Engineer: The target is the bacterial flagellar protein FliS: MSINSMGYEAYRKTQIQTADQGSLILMCYDGAINSLKKAREAQQEHDYQTRAHALGKAQNILWELTNSLNHSAGEIADNLESLYNYMIRRIVDAGYHNSIEPIDEVISYLQELKGSWEQIIKKSS

The starting nanobody is: QVQLQESGGGLVQAGGSLRLSCAASGYTSNFIRMGWYRQAPGKEREFVAAITSDGNTLYADSVKGRFTISRDNAKNTVYLQMNSLKPEDTAVYYCAALSLRRGGAYEYWGQGTQVTVSS

Predicted complex (target, then binder):
Amino acid sequence: MSINSMGYEAYRKTQIQTADQGSLILMCYDGAINSLKKAREAQQEHDYQTRAHALGKAQNILWELTNSLNHSAGEIADNLESLYNYMIRRIVDAGYHNSIEPIDEVISYLQELKGSWEQIIKKSS
Amino acid sequence: QVQLQESGGGLVQAGGSLRLSCAASGYTSNFIRMGWYRQAPGKEREFVAAITSDGNTLYADSVKGRFTISRDNAKNTVYLQMNSLKPEDTAVYYCAALSLRRGGAYEYWGQGTQVTVSS
């Protein structure tokens, strides 16, 4: 199962997506990505207070995405929930170990999911 | 049930090359990422490279430009081509796979293969 197809399938299966819902989800992905990039930059500058704040913001966005899932979409929503929860754990690990790799990993998954949403929104506009 | 088996490790001189393989068996359809970590004696395990189910790659800064990860989807196998090897690359290399399923994300690990780079 690819990360890209999981995002696309979740969108298709809900069948109740408006352009506003898609735009809100896309804004959440952008917000999380930007917060993680800020955390990465802050770590390189040894600004650990900014880093912690930025990681926390990304965690909060992922919590909101998780809580917004429509589980009547079945296994795809369950898989996406599992991925979001994994991302949150990786962000916590990045904070605990002052490591960059978990930040880059989560960014890569969010970018793949964002790409799916962008294609869907672009076609419906 | 899921098993990861590494191969291709060995002894090589600095500047040389090795190619590691990791074959996955069992239920692998839920894998969203496979990759490589390494651990030198007395050090923490560190990330080396990963490839997602969509084919996107990630590399640790210390190996960028020297190592290439690739995947053969038909064989559920990932490869790590290691060029321009340095003594600092000496470690046990572990294959890891990330699987998604109901109840969470699960990581599977191989037993490891030794890579030794002599000067």
């Amino acid at each position: 199962m690819s990360i890209n197809s999981m995002g696309y399938e979740a969108y298709r299966k809900t069948q109740i997506q408006t352009a506003d819902q898609g735009s809100l989800i896309l804004m959440c992905y952008d917000g999380a990505i930007n917060s993680l990039k800020k955390a990465r930059e802050a770590q390189q500058e040894h600004d650990y207070q900014t880093r912690a704040h930025a990681l926390g913001k990304a965690q909060n966005i992922l919590w909101e995405l998780t809580n917004s899932l429509n589980h009547s979409a079945g296994e795809i929503a369950d898989n996406l929930e599992s991925l979001y929860n994994y991302m949150i754990r990786r962000i916590v690990d990045a904070g605990y170990h002052n490591s960059i790799e978990p930040i880059d990993e989560v960014i890569s998954y969010l970018q793949e999911l964002k790409g799916s949403w962008e294609q869907i929104i672009k076609k419906s506009s | 049930q899921v098993q990861l088996q590494e191969s291709g490790g060995g002894l090589v001189q600095a500047g040389g090359s090795l190619r590691l393989s990791c074959a996955a068996s069992g239920y692998t359809s839920n894998f969203i990422r496979m990759g490589w970590y390494r651990q030198a004696p007395g050090k923490e395990r560190e990330f080396v490279a990963a490839i997602t189910s969509d084919g996107n790659t990630l590399y640790a800064d210390s190996v960028k430009g020297r190592f290439t990860i690739s995947r053969d989807n038909a064989k559920n196998t990932v490869y790590l081509q290691m060029n321009s090897l340095k003594p600092e690359d000496t470690a046990v290399y572990y294959c890891a796979a990330l699987s998604l399923r109901r109840g969470g994300a699960y990581e599977y690990w191989g037993q490891g293969t030794q890579v030794t780079v002599s000067s």

Analyst: Every structure and binding outcome discussed here is computed rather than measured.

Engineer: What does T52L do in the binder's CDR2?

Analyst: It gives a large predicted gain and becomes the parent. Threonine lies against target I3 and E112, hydrogen-bonding to the latter. Leucine instead rests on target E105 and Y109. Binder N56 gains a hydrogen bond to target S108, while CDR2 lets go of target M1 and S2. Nonpolar packing against the tyrosine ring plausibly outweighs the lost bonds.

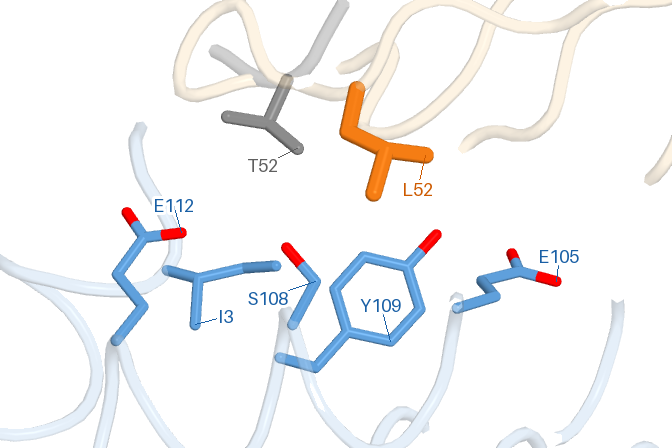
T52L near target I3, E105, Y109 and E112, with the old side chain gray, the new one orange and target residues blue. Throughout, dashed lines are the polar contacts of just the one model drawn; the description keeps to bonds found in a majority of the models.

Engineer: And A105Y, in CDR3?

Analyst: It is predicted to improve binding and is carried forward. Alanine reaches only target Y86, whereas tyrosine also lies against R89. The broad ring probably helps by covering more of that helix.

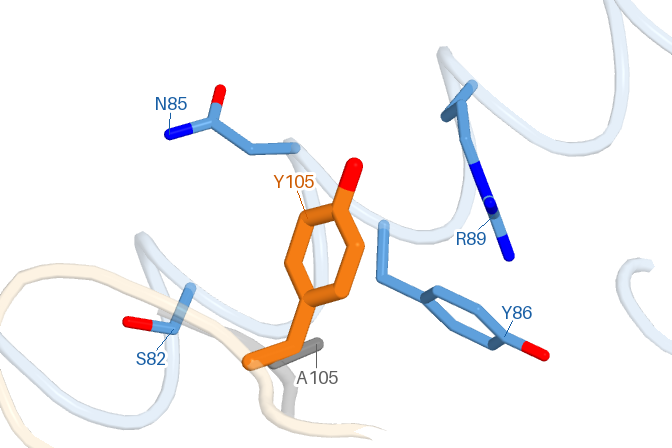
A105Y beside target S82, N85, Y86 and R89.

Engineer: What about I32V in CDR1 together with Y105S?

Analyst: The pair brings a predicted loss, so the parent stays. Binder I32 nestles against target I3, Y86 and Y109, while the shorter valine only grazes I3 and Y109. Serine still touches target Y86 but replaces packing against R89 with a hydrogen bond. Both edits shrink side chains at the interface, and either could be responsible.

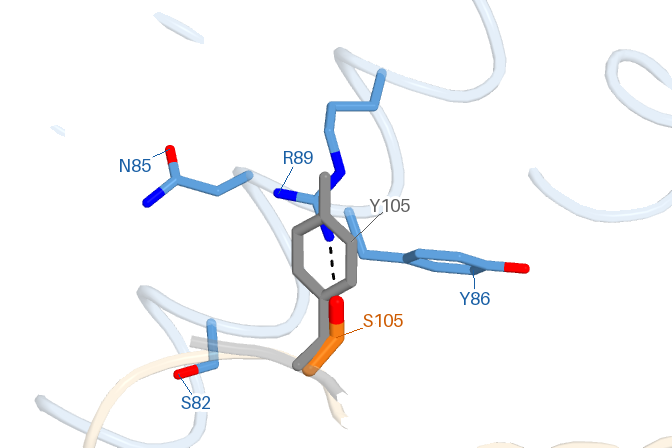
Y105S with target S82, N85, Y86 and R89.

Engineer: How does R33K in CDR1 fare?

Analyst: Predicted binding is about the same, and the edit is set aside. Arginine forms salt bridges with target E101 and E105. Lysine keeps the E105 bridge and hydrogen-bonds to target Y86, though binder I32, L52 and L58 each lose some packing. Both sit near the target's like-charged R90. Keeping a positive charge beside E105 may be enough.

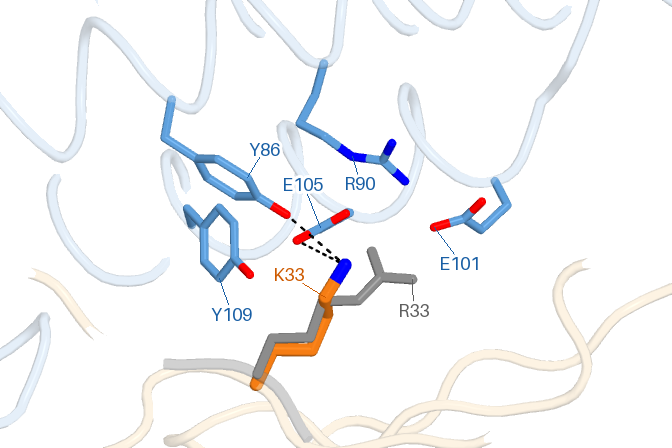
R33K among target Y86, R90, E101 and E105.

Engineer: What happens with Y105F?

Analyst: It is predicted to impair binding sharply. Phenylalanine still meets target Y86 and R89, so the local contacts don't explain why removing the hydroxyl costs so much. Elsewhere, binder I32 and R102 lose their packing against target Y86 and D78 respectively, and binder R101 loses its backbone hydrogen bond to target S82. The loops may sit differently. Tyrosine stays.

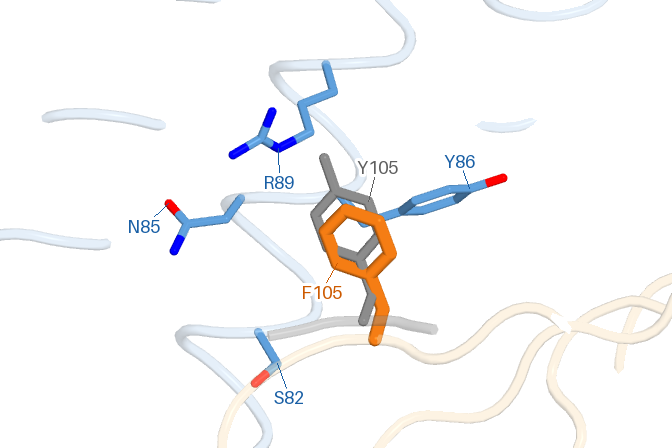
Y105F next to target S82, N85, Y86 and R89.

Engineer: And S53T, in CDR2?

Analyst: There is no real predicted change, so serine is retained. It only brushes target I3 and E112, while threonine hydrogen-bonds to E112. An added bond need not help, perhaps because both partners give up bonds to water to make it.

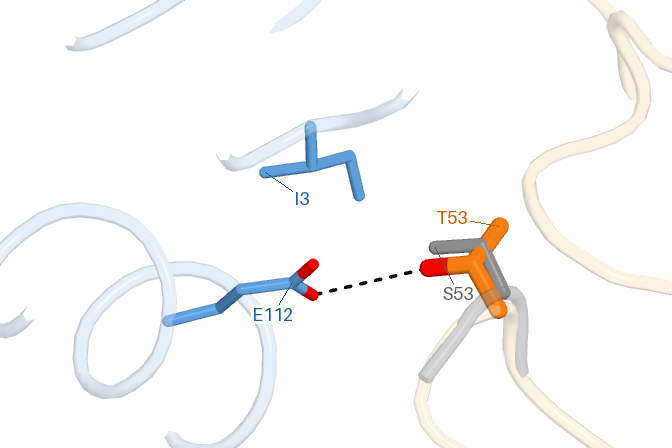
S53T with target I3 and E112.

Engineer: Back in CDR1, what does R33Y do?

Analyst: The predicted loss is large. This variant cannot be placed reliably on the target, so its contacts are unknown. Tyrosine cannot reproduce arginine's salt bridges to target E101 and E105. Since lysine is tolerated, the missing charge is a likely cause, although the rigid ring may also fit poorly.

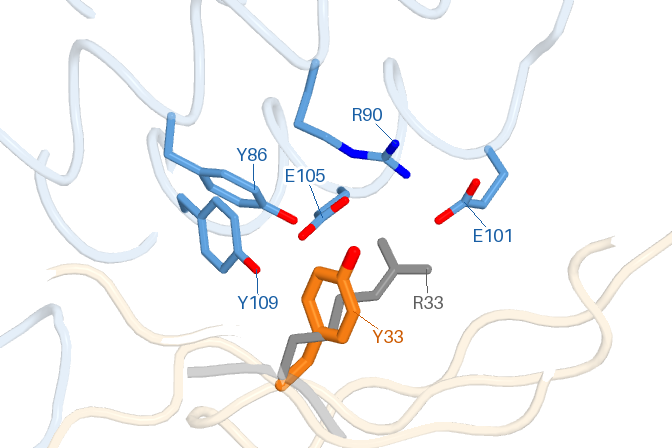
R33Y laid onto the parent's pose, near target R90, E101 and E105.

Engineer: What about E107T in CDR3?

Analyst: That also brings a large predicted loss, with no dependable binding arrangement. The parent's glutamate only skims target R89, so its contacts hardly account for the size of the effect. Attraction between the opposite charges may matter more than that light touch suggests.

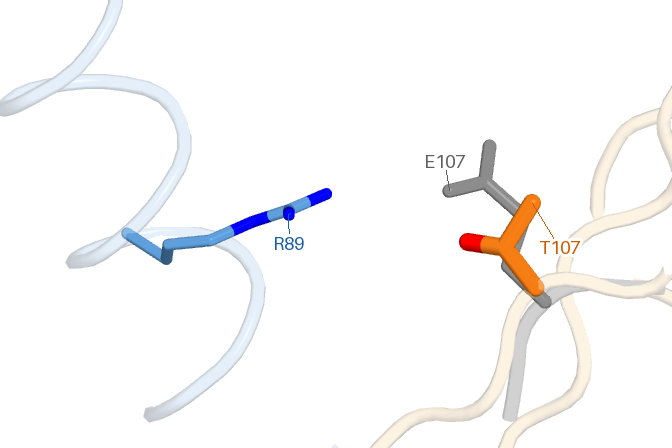
E107T laid onto the parent's pose, beside target R89.

Engineer: Suppose CDR3 takes both L100G and Y105G.

Analyst: Together they are predicted to impair binding severely, and the nanobody's placement becomes uncertain. In the parent, leucine contacts target M6, S82 and L83, and tyrosine covers Y86 and R89. Glycines remove both side chains and may loosen the loop, but this variant cannot separate their effects.

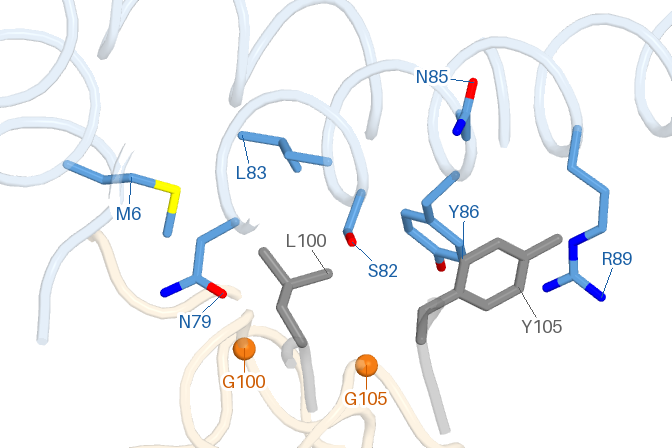
L100G and Y105G laid onto the parent's pose, with target M6, S82, L83, Y86 and R89.

Engineer: And L100Q alone?

Analyst: A large predicted loss again leaves the parent in place. No trustworthy model of the complex emerges. Glutamine is close to leucine in size, but its polar amide presumably suits the greasy surface of target M6 and L83 poorly.

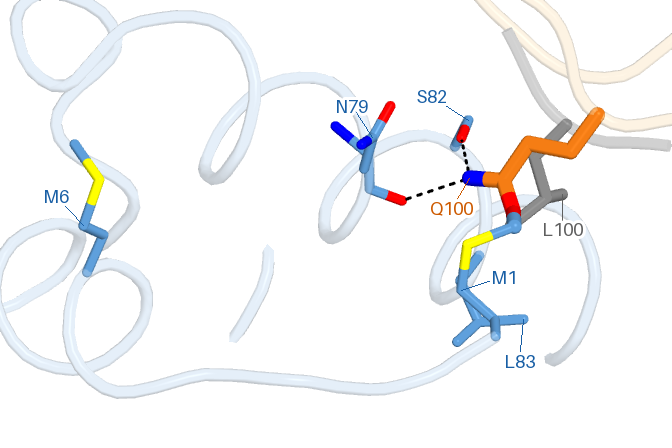
L100Q near target M6, N79, S82 and L83.

Engineer: What does S29L do in CDR1?

Analyst: It leaves predicted binding essentially level and is not kept. Serine scarcely reaches target M1, and leucine finds no consistent partner, which suggests a peripheral position.

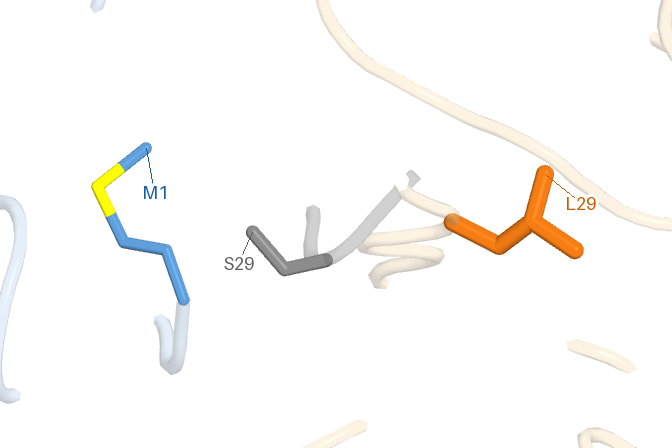
S29L with target M1.

Engineer: And next door, N30S?

Analyst: This too is neutral in the predictions, and asparagine stays. Serine turns a faint contact with target M1 into a hydrogen bond to its backbone. Chain ends are often mobile, so a bond there may be worth little.

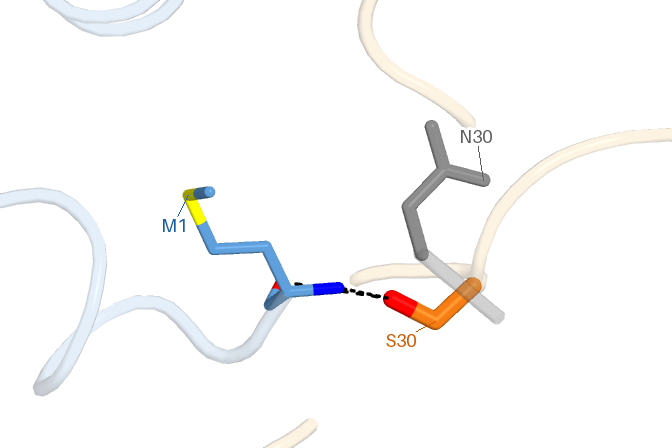
N30S beside target M1.

Engineer: How about D54N in CDR2 with L100V in CDR3?

Analyst: The pair yields a predicted gain and becomes the parent. Asparagine preserves aspartate's hydrogen bond to target S108 while removing a negative charge near target E112. Valine keeps touching target S82 and L83 but loses M6, and binder R102 gains a backbone hydrogen bond to target N79. Less repulsion or a better seated CDR3 could explain it, as neither edit appears alone.

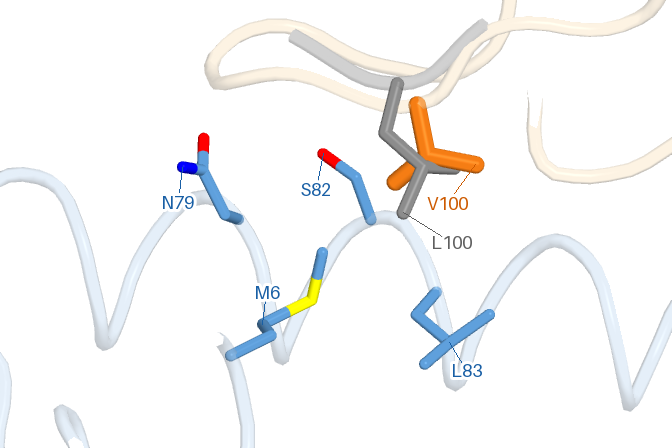
L100V among target M6, N79, S82 and L83.

Engineer: What follows from L98F in CDR3?

Analyst: It is predicted to impair binding greatly. Leucine sits against target Y86, whereas phenylalanine holds no lasting contact. Binder V100 now touches Y86 and the backbone of binder I32 bonds to target Y109, but binder Y105 loses target N85. The larger ring probably cannot fit leucine's space.

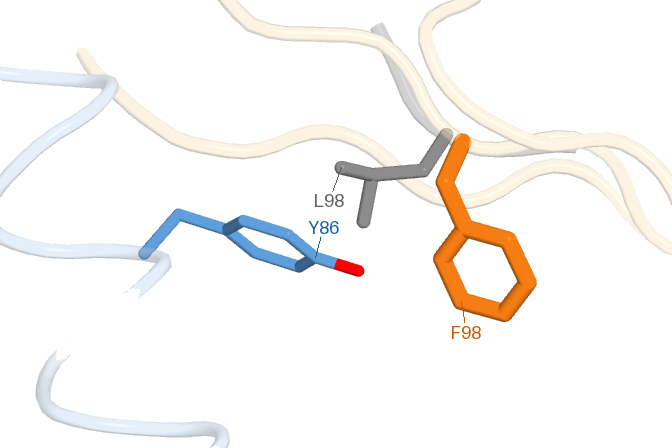
L98F with target Y86.

Engineer: And L52N in CDR2?

Analyst: The result is a large predicted loss. Asparagine still touches target Y109 and hydrogen-bonds to S108 and E112, but gives up leucine's packing against E105. Binder N54 switches from target S108 to E112, binder N56 loses its S108 bond, and binder I32 leaves target Y86. As with threonine, polar bonds here seem a poor substitute for leucine's nonpolar fit.

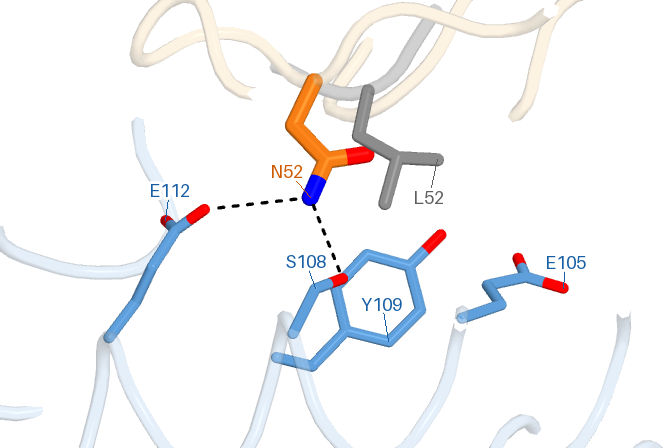
L52N near target E105, S108, Y109 and E112.

Engineer: Which design comes out best overall?

Analyst: The one carrying T52L, D54N, L100V and A105Y, with a large predicted gain over the start and a confidently modelled interface: QVQLQESGGGLVQAGGSLRLSCAASGYTSNFIRMGWYRQAPGKEREFVAAILSNGNTLYADSVKGRFTISRDNAKNTVYLQMNSLKPEDTAVYYCAALSVRRGGYYEYWGQGTQVTVSS

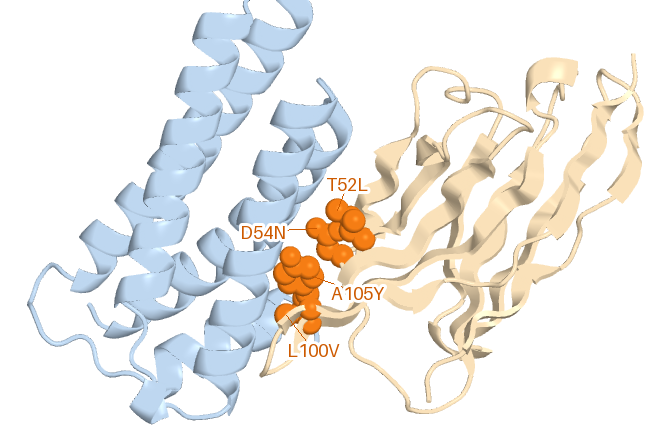
The whole final complex, with the target pale blue, the binder pale orange and side chains that differ from the start as orange spheres.

Engineer: So what does this target want from a binder?

Analyst: The predictions favor well-fitted packing around target Y86 and Y109, supplied by leucines at binder positions 52 and 98, tyrosine at 105 and probably isoleucine at 32. Binder position 100 suits leucine or valine against target L83.

They also favor a positive charge at binder 33 facing target E105, and glutamate at binder 107, which forms a salt bridge with target R89 in the final model. A neutral hydrogen-bonding side chain at binder 54 may help near target S108 and E112.

On the binder, they argue against polar residues at 52 or 100, aromatic rings at 33 or 98, phenylalanine at 105, threonine at 107, and paired glycines at 100 and 105. Extra hydrogen bonds from positions 30 and 53 offer little predicted benefit.